Student: What surface does this antibody Fv cover on its target, a DUF5615 domain-containing protein from Ferrimicrobium?

The target sequence is MQFVVDAQLPPALARWITCQGYDALHLIDLGMLGAKDQEIWALGRHEGSIIVSKDSDFAALSLSDNQGPPVLWLRLANCRTPELIRILTPLWPLAIDRLTDGEKLVELRG

The starting Fv is VH: EVQLQQSGPELVKPGASVKISCKASGYENDFFSFNWVKQSHGKNLEWIGLIIPLNGFIRYNQKFKGKATLTVDKSSRTAYMELLSLTSEDSAVYYCARGRMLRDYMGVWGAGTTVTVSS VL: DIQMTQTTSSLSASLGDRVTISCRASQDIFNRAHWYQQKPDGTVNLLIFYSSRLESGVPSRFSGSGSGTDYSLTISNLEQEDIATYFCQQHHGDRSTFGGGTKLEIK

Predicted complex (target, then binder):
């Protein structure tokens, strides 16, 4: 199970996901901070990777394209990285269970 | 099926530079990286860096910054590595290897290019 | 940088033996240990990725295990073609490092 973390989220989130035992890269690690949503979508589809984003546009793409990559949609208030990780820690096992069950759009609210 | 074809052996003088190539062929897209790996004396493997043909993004092992320069010709799917200011310590076999952009292992390796720096 | 240590630099075994090659990381690498075989002619093949996943086309006598900092490659029922040097590798963040290699010989 592999994750691609969108530019709006901190690079440290990708490192935290790696510490949870999963492959994760931030778009900065690929030189893709300026990439269009379509390019990120194509990469996720090709690699079978989960897109992690705060952006509702990926949620909309997921609903319109049943052959696209899974999306982990973080509907959380803007916060500093330590608080983001603190909020995500208890939610992470549930998110993983839903993604493992084949859900294409997993929404987390804080 | 992806194959990597590396250029032939190089015999060069100290102080010169050398440019070696790695051409990808077979079923392929732009969602991969060319990795370069140095092997000294048939033993130690050292990762030099990678280049992503999709956007030209380059990542270097800090040890090789200033020694190696990575480029790619996206249309021919050929990666190049130039080694500068050669010394006897640069004598090695240099491998190119294909990694997927989002994976951290190298599934396809070239046959290697031997670079010999004669004193 | 994360250091990968293969304390055994060479190993002799007989045909049919079971051998285990160890690799230790200087910190937790979260099962991101990969194993490569380099044949005497220089050919390099991926064997195992993510600690225990067998690459397509690799014989089932190869297996990988481990977690945290300790990883191993096991070859059961050793065959002549298994004469090679075996390297572990990790990639964490933006760096890739290899172990020093373990040369396997058949006696």
């Amino acid at each position: 199970m592999q994750f691609v973390v969108d530019a709006q989220l901190p690079p440290a989130l990708a490192r935290w996901i790696t510490c949870q035992g999963y492959d994760a890269l931030h778009l900065i690690d690929l030189g893709m901070l300026g990439a269009k949503d379509q390019e990120i979508w194509a990469l996720g589809r090709h690699e079978g990777s989960i897109i992690v984003s705060k952006d509702s546009d990926f949620a909309a793409l997921s609903l319109s394209d049943n052959q696209g990559p899974p999306v982990l949609w973080l509907r959380l208030a803007n916060c500093r990285t330590p608080e983001l990780i603190r909020i995500l820690t208890p939610l992470w096992p549930l998110a993983i269970d839903r993604l493992t069950d084949g859900e294409k759009l997993v929404e987390l609210r804080g | 099926e992806v194959q990597l074809q590396q250029s032939g052996p190089e015999l060069v003088k100290p102080g010169a530079s050398v440019k070696i190539s790695c051409k990808a062929s077979g079923y392929e897209n732009d969602f991969f990286s060319f990795n370069w790996v140095k092997q000294s004396h048939g033993k130690n493997l050292e990762w030099i860096g990678l280049i992503i043909p999709l956007n030209g993004f380059i990542r270097y092992n800090q040890k090789f910054k200033g020694k190696a320069t990575l480029t790619v010709d996206k249309s021919s799917r050929t990666a190049y590595m130039e080694l500068l200011s050669l010394t006897s310590e640069d004598s090695a076999v240099y491998y190119c290897a294909r990694g997927r952009m989002l994976r951290d292992y190298m599934g396809v390796w070239g046959a290697g290019t031997t670079v010999t720096v004669s004193s | 940088d994360i250091q990968m240590t293969q304390t055994t630099s060479s190993l002799s075994a007989s045909l049919g033996d079971r051998v285990t090659i160890s690799c230790r990381a200087s910190q937790d690498i979260f099962n991101r240990a990969h194993w490569y075989q380099q044949k005497p002619d220089g050919t390099v093949n991926l064997l195992i990725f993510y600690s225990s996943r067998l690459e397509s086309g690799v014989p089932s006598r190869f297996s990988g295990s481990g977690s945290g900092t300790d990883y191993s490659l096991t070859i059961s029922n050793l065959e002549q073609e298994d004469i090679a040097t075996y390297f572990c590798q990790q990639h964490h963040g933006d760096r890739s490092t290899f172990g020093g290699g373990t040369k396997l010989e058949i006696k």

Tutor: The heavy-chain loops cover a hydrophobic patch of target Val4, Leu30 and Leu43, bordered by Gln2, Asp29, His46 and Glu47. The light-chain loops cover the target's Thr18 to Asp23 region. Numbering is sequential along each chain. All structures and binding effects here are computed rather than measured.

Student: Is light-chain p.Arg32His a predicted improvement over the starting design?

Tutor: No, it's on par. This CDR-L1 arginine touches target Thr18, hydrogen-bonds to the Tyr22 backbone and forms a salt bridge with Asp23. Histidine only grazes them, so the contacts don't explain the tie.

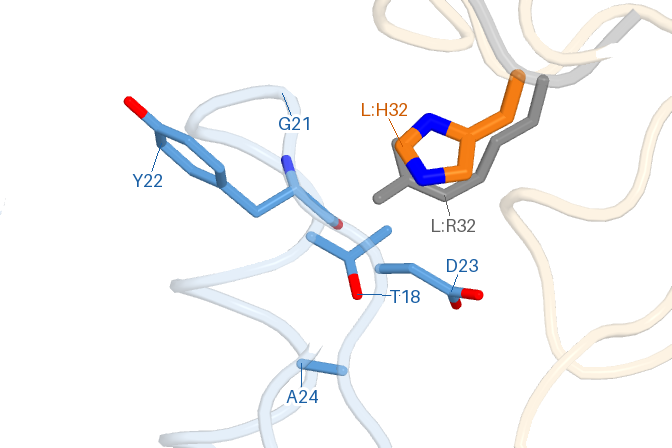
Light-chain p.Arg32His near target Thr18, Tyr22 and Asp23, with the old side chain gray, the new one orange and target residues blue. Only one of the repeated predictions is pictured each time, with dashes for its possible hydrogen bonds; some don't hold up in repeat predictions, and the text doesn't count them.

Student: Would I regret ordering heavy-chain p.Arg103Glu?

Tutor: Probably; predicted binding gets worse. The CDR-H3 arginine lies against target Gln2 and hydrogen-bonds to the Glu47 backbone. Glutamate hardly reaches Gln2, and its charge may be unwelcome near the target's acidic Asp23 and Glu47.

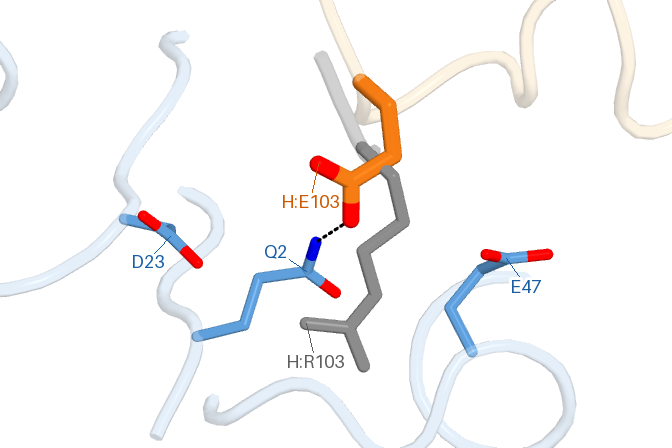
Heavy-chain p.Arg103Glu with target Gln2, Asp23 and Glu47.

Student: Is the design with heavy-chain p.Phe31Tyr, p.Phe57His and p.Leu102Ile worse at binding?

Tutor: No, it is predicted to be better, and becomes the incumbent, our best so far. In CDR-H1, Tyr31 keeps phenylalanine's contacts with target Ala42, Leu43 and His46. In CDR-H2, His57 adds a hydrogen bond to the target's Asp29 backbone. In CDR-H3, Ile102 trades target Val4, Leu30 and Leu43 for Asp23 and Leu25, and its backbone hydrogen bond moves from Gln2 to Glu47. No single substitution can take the credit.

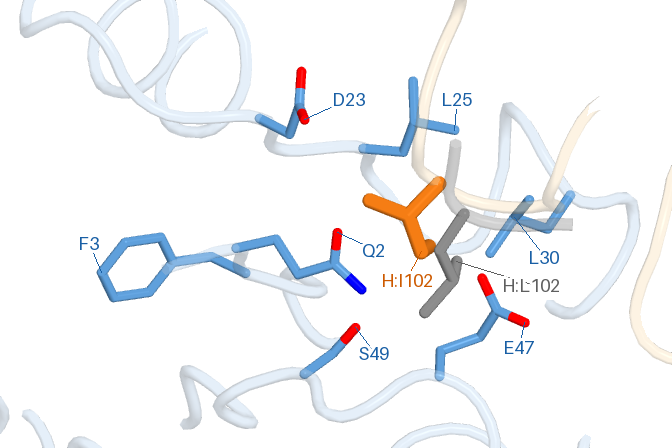
Heavy-chain p.Leu102Ile with target Gln2, Asp23, Leu25, Leu30 and Glu47.

Student: Does heavy-chain p.Ile102Asp improve on that?

Tutor: No, it's a large predicted step backward, with no reliable bound arrangement. Isoleucine sits against target Leu25, between Asp23 and Glu47. Aspartate would probably bury a charge beside two like charges.

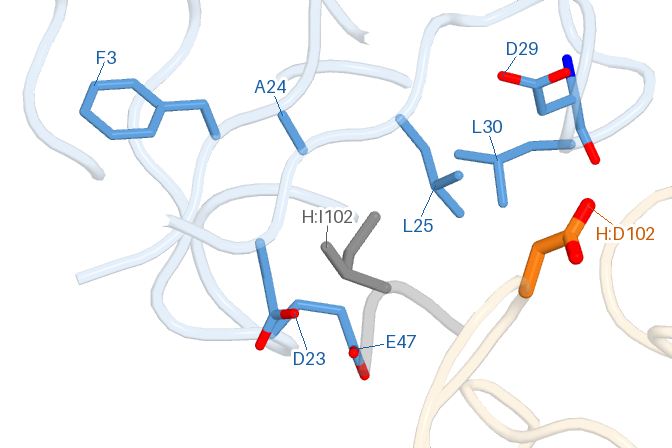
Heavy-chain p.Ile102Asp laid onto the incumbent's pose, near target Asp23, Leu25 and Glu47.

Student: Would I regret ordering heavy-chain p.Tyr31Leu and p.Ile102Thr with light-chain p.Gly93Asp?

Tutor: Probably; predicted binding is far worse, and the placement is uncertain. The design removes the ring against target Leu43 and His46, puts a smaller, polar residue by Leu25, and adds charge where CDR-L3 brushes target Arg15. Their effects can't be separated.

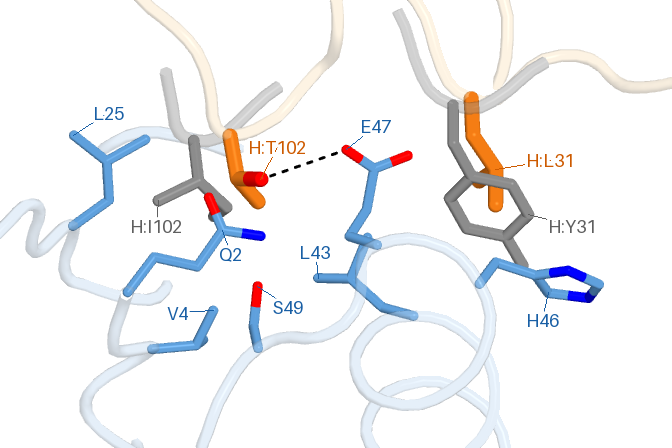
Heavy-chain p.Ile102Thr and p.Tyr31Leu with target Leu25, Leu43, His46 and Glu47.

Student: Is heavy-chain p.Tyr31Ile worse than the incumbent?

Tutor: Yes, far worse in the prediction. Isoleucine touches target His46 and Glu47 but loses Ala42 and Leu43, while heavy-chain Ile102 loses its hydrogen bond to Glu47. Hydrophobicity alone seems insufficient: a flat ring probably covers this helix better than a short, branched side chain.

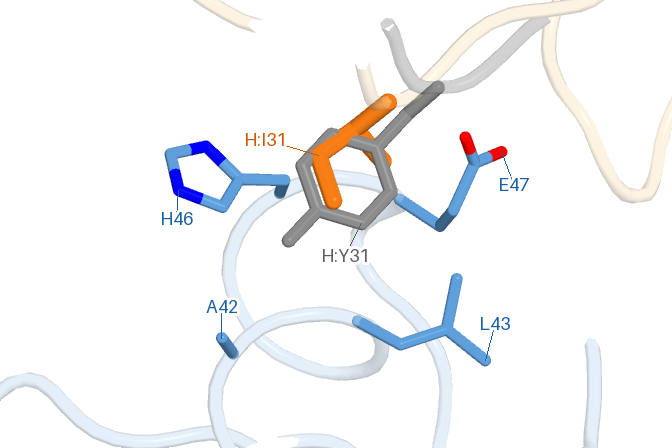
Heavy-chain p.Tyr31Ile with target Ala42, Leu43, His46 and Glu47.

Student: Are heavy-chain p.Ile52Phe and p.Arg100Ile with light-chain p.Tyr50Phe an improvement?

Tutor: No, they're a big predicted step backward, without a dependable pose. Heavy-chain Arg100's salt bridge to target Glu47 goes, as does the light-chain Tyr50 hydroxyl that bonds to Asp23. Phenylalanine may also crowd target Leu30, where isoleucine rested. Any of these could matter.

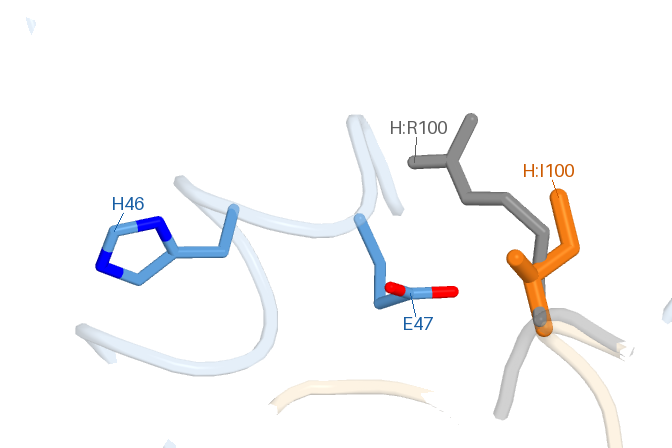
Heavy-chain p.Arg100Ile laid onto the incumbent's pose, beside target His46 and Glu47.

Student: Would I regret ordering heavy-chain p.Tyr31Ile and p.Arg103Ser with light-chain p.Phe30Tyr?

Tutor: Probably; modelled binding falls steeply, and no trustworthy complex emerges. Serine is likely too short for arginine's hydrogen bond to target Gln2, and the light-chain ring by target Cys19 gains a hydroxyl. But p.Tyr31Ile is very damaging alone, so we learn little about the others.

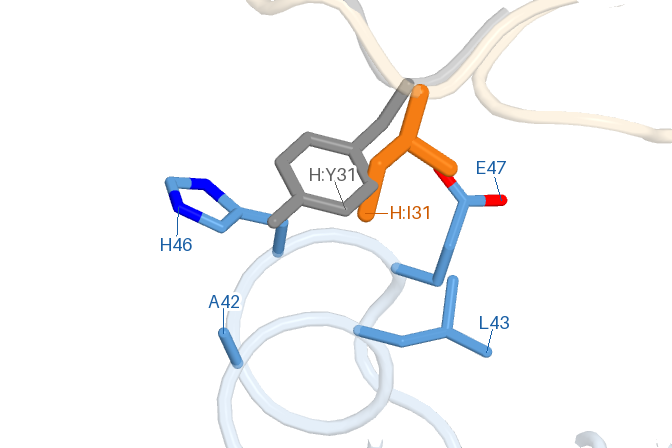
Heavy-chain p.Tyr31Ile laid onto the incumbent's pose, near target Ala42, Leu43 and His46.

Student: Is the design with heavy-chain p.Tyr31Ser and p.His57Tyr plus light-chain p.Phe30Tyr worse?

Tutor: Yes, it is predicted to be much worse, with its position unresolved. Losing the ring against target Leu43 and His46 is again a suspect, though the substitutions next to target Asp29 and Cys19 may contribute.

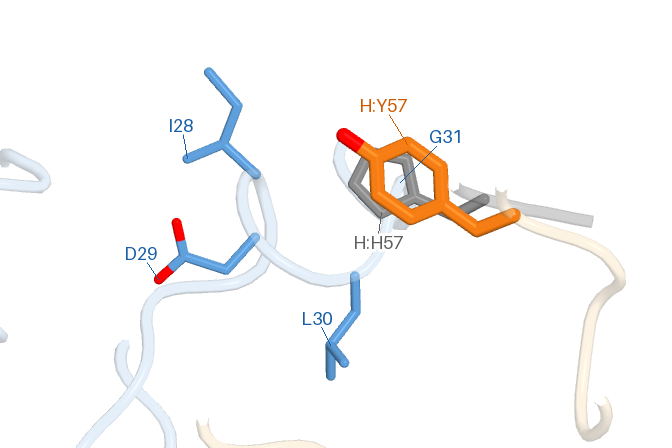
Heavy-chain p.His57Tyr with target Asp29, Leu30 and Gly31.

Student: Is light-chain p.Arg32Lys an improvement?

Tutor: Yes, a predicted improvement, and the new incumbent. Lysine keeps the salt bridge to target Asp23 and the hydrogen bond to the Tyr22 backbone. Light-chain His91 gains a hydrogen bond to Asp23, and heavy-chain Asp104 no longer sits close to that like charge. The slimmer cation may let its neighbors settle better.

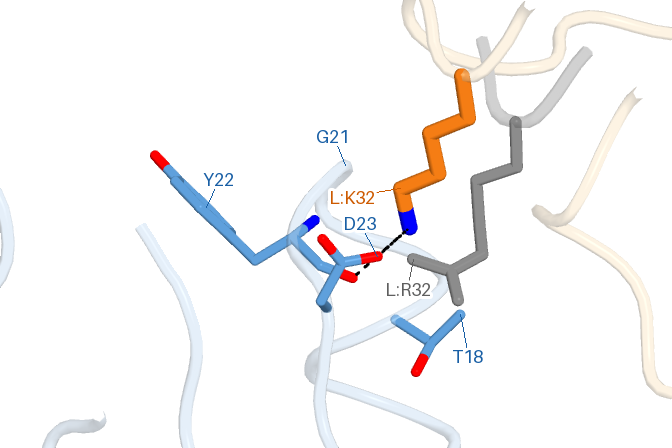
Light-chain p.Arg32Lys with target Thr18, Tyr22 and Asp23.

Student: Would I regret ordering heavy-chain p.Ile102Leu with light-chain p.Phe30Lys and p.His92Phe?

Tutor: Probably; predicted binding gets worse. Leucine regains target Leu30 and Leu43, and both new light-chain residues reach Cys19. However, heavy-chain residues 101 and 102 lose their backbone hydrogen bonds to target Glu47, and heavy-chain Asp104 approaches Asp23 again. Those costs may outweigh the added contacts.

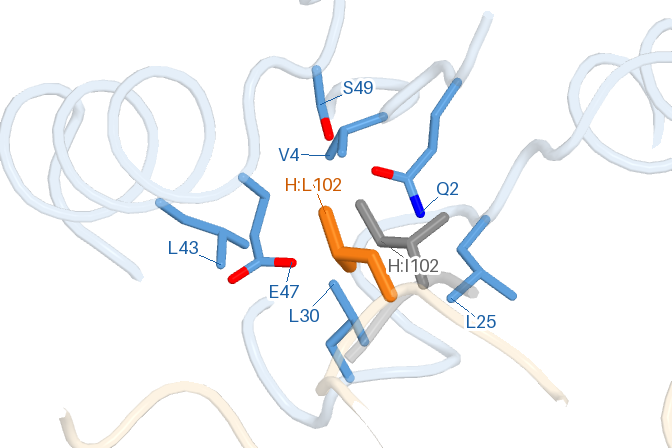
Heavy-chain p.Ile102Leu with target Gln2, Val4, Leu30, Leu43 and Glu47.

Student: Is heavy-chain p.Arg59Gln worse than the incumbent?

Tutor: Yes, it is predicted to be worse. Both side chains hydrogen-bond from CDR-H2 to the target's Asp29 backbone, but glutamine lacks a charge to complement that acid. Heavy-chain Arg100 also loses its salt bridge to Glu47, so the cost may be indirect.

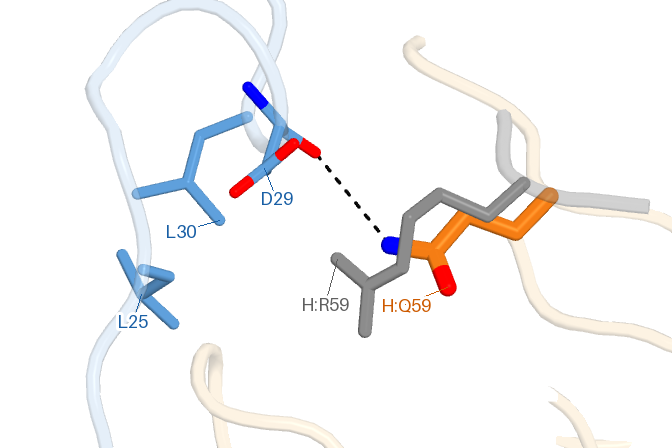
Heavy-chain p.Arg59Gln with target Leu25, Asp29 and Leu30.

Student: Do heavy-chain p.Tyr31Phe, p.Arg100Tyr and p.Arg103Lys improve binding?

Tutor: No, the prediction is on par, so the incumbent stays. Phenylalanine keeps tyrosine's contacts, tyrosine leans on target Glu47 in place of the salt bridge, and lysine stays against Gln2 while its backbone bonds to Glu47. That salt bridge appears replaceable, at least in this combination.

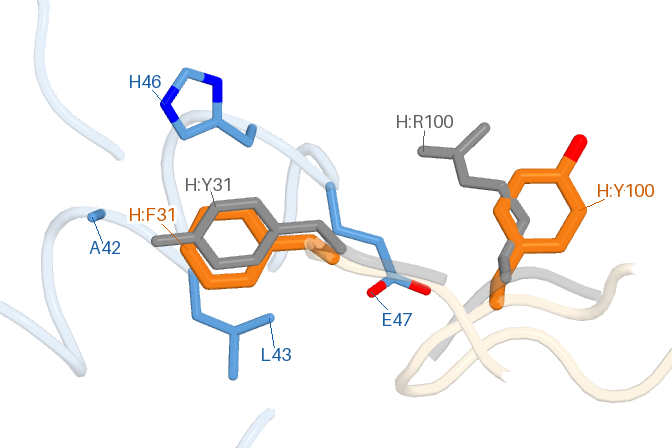
Heavy-chain p.Tyr31Phe and p.Arg100Tyr with target Ala42, Leu43, His46 and Glu47.

Student: Would I regret ordering heavy-chain p.Ile102Leu and p.Arg103Tyr with light-chain p.Tyr50Thr?

Tutor: Probably; expected binding gets worse. Leucine touches more of the hydrophobic patch, but the backbone bonds to target Glu47 vanish again. Heavy-chain Tyr103 lacks arginine's hydrogen bond to Gln2, and light-chain Thr50 scarcely reaches Asp23. The lost polar contacts plausibly share the blame.

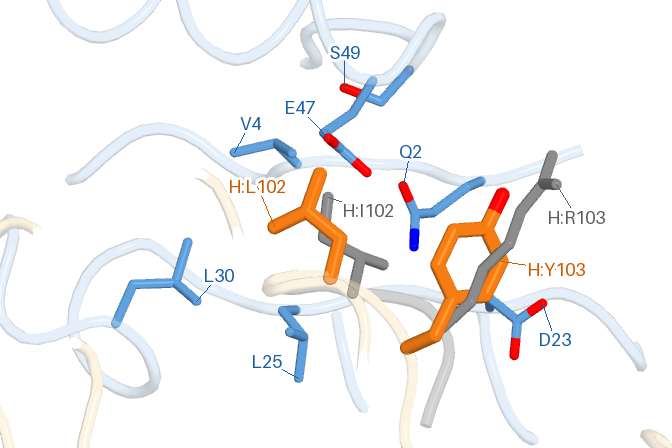
Heavy-chain p.Ile102Leu and p.Arg103Tyr with target Gln2, Asp23, Leu25 and Glu47.

Student: Is light-chain p.Ser96Leu worse than the incumbent?

Tutor: No, it is predicted to be better and is carried forward. Neither residue at this CDR-L3 position makes lasting contact with the target, so contacts don't explain the gain. Leucine might brace the loops from within.

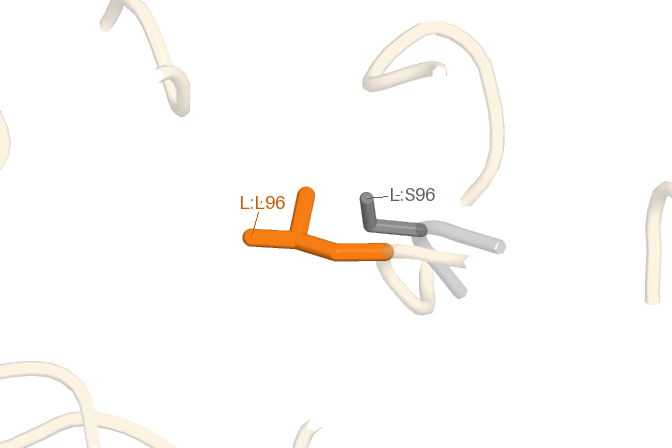
Light-chain p.Ser96Leu, with no target residue close enough to draw.

Student: Is light-chain p.Lys32His an improvement?

Tutor: No, it's a predicted step backward. Histidine keeps the hydrogen bond to target Tyr22 and touches Thr18 and Gly21, but loses the Asp23 salt bridge. Since histidine tied with arginine earlier, lysine's advantage probably involves shape as well as charge.

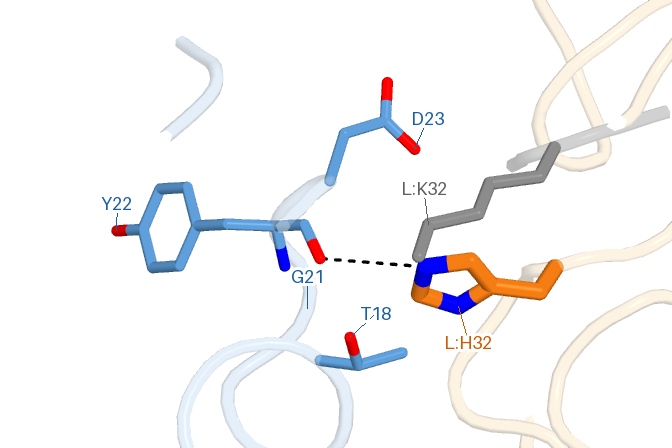
Light-chain p.Lys32His with target Thr18, Gly21, Tyr22 and Asp23.

Student: Which design comes out best overall?

Tutor: The one carrying heavy-chain p.Phe31Tyr, p.Phe57His and p.Leu102Ile with light-chain p.Arg32Lys and p.Ser96Leu. It is predicted to bind far better than the start, with a confidently modelled interface.

Its sequence is VH: EVQLQQSGPELVKPGASVKISCKASGYENDYFSFNWVKQSHGKNLEWIGLIIPLNGHIRYNQKFKGKATLTVDKSSRTAYMELLSLTSEDSAVYYCARGRMIRDYMGVWGAGTTVTVSS VL: DIQMTQTTSSLSASLGDRVTISCRASQDIFNKAHWYQQKPDGTVNLLIFYSSRLESGVPSRFSGSGSGTDYSLTISNLEQEDIATYFCQQHHGDRLTFGGGTKLEIK

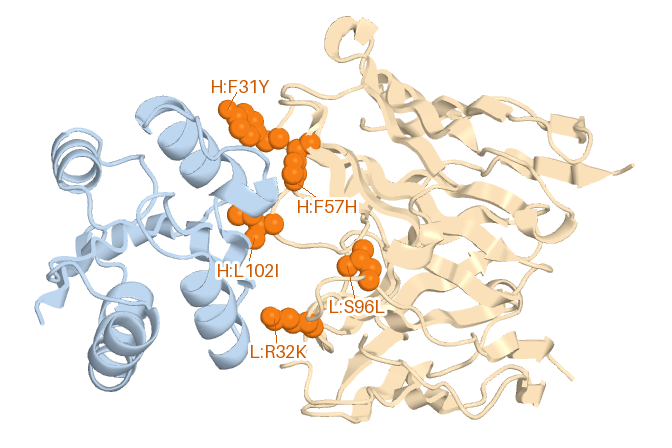
The whole final complex, with the target pale blue, the binder pale orange and side chains that differ from the start as orange spheres.

Student: So what does this target want from a binder?

Tutor: The predictions favor an aromatic ring at heavy-chain 31, against target Ala42, Leu43 and His46. They favor a hydrophobic residue at heavy-chain 102, with isoleucine in the best designs, where the CDR-H3 backbone bonds to target Glu47. Heavy-chain Ile52 and Met101 cover Leu30, while Asn55, His57 and Arg59 hydrogen-bond to the target backbone from Asp29 to Gly31.

Around target Asp23, they favor light-chain Lys32, supported by hydrogen bonds from light-chain Tyr50 and His91. Positive charge seems to suit heavy-chain 59 and 103, and leucine is preferred at light-chain 96 despite lying off the interface.

They argue against acids at heavy-chain 102 or 103, against losing the ring at heavy-chain 31, and against trading the polar contacts with target Asp23 and Glu47 for extra hydrophobic ones.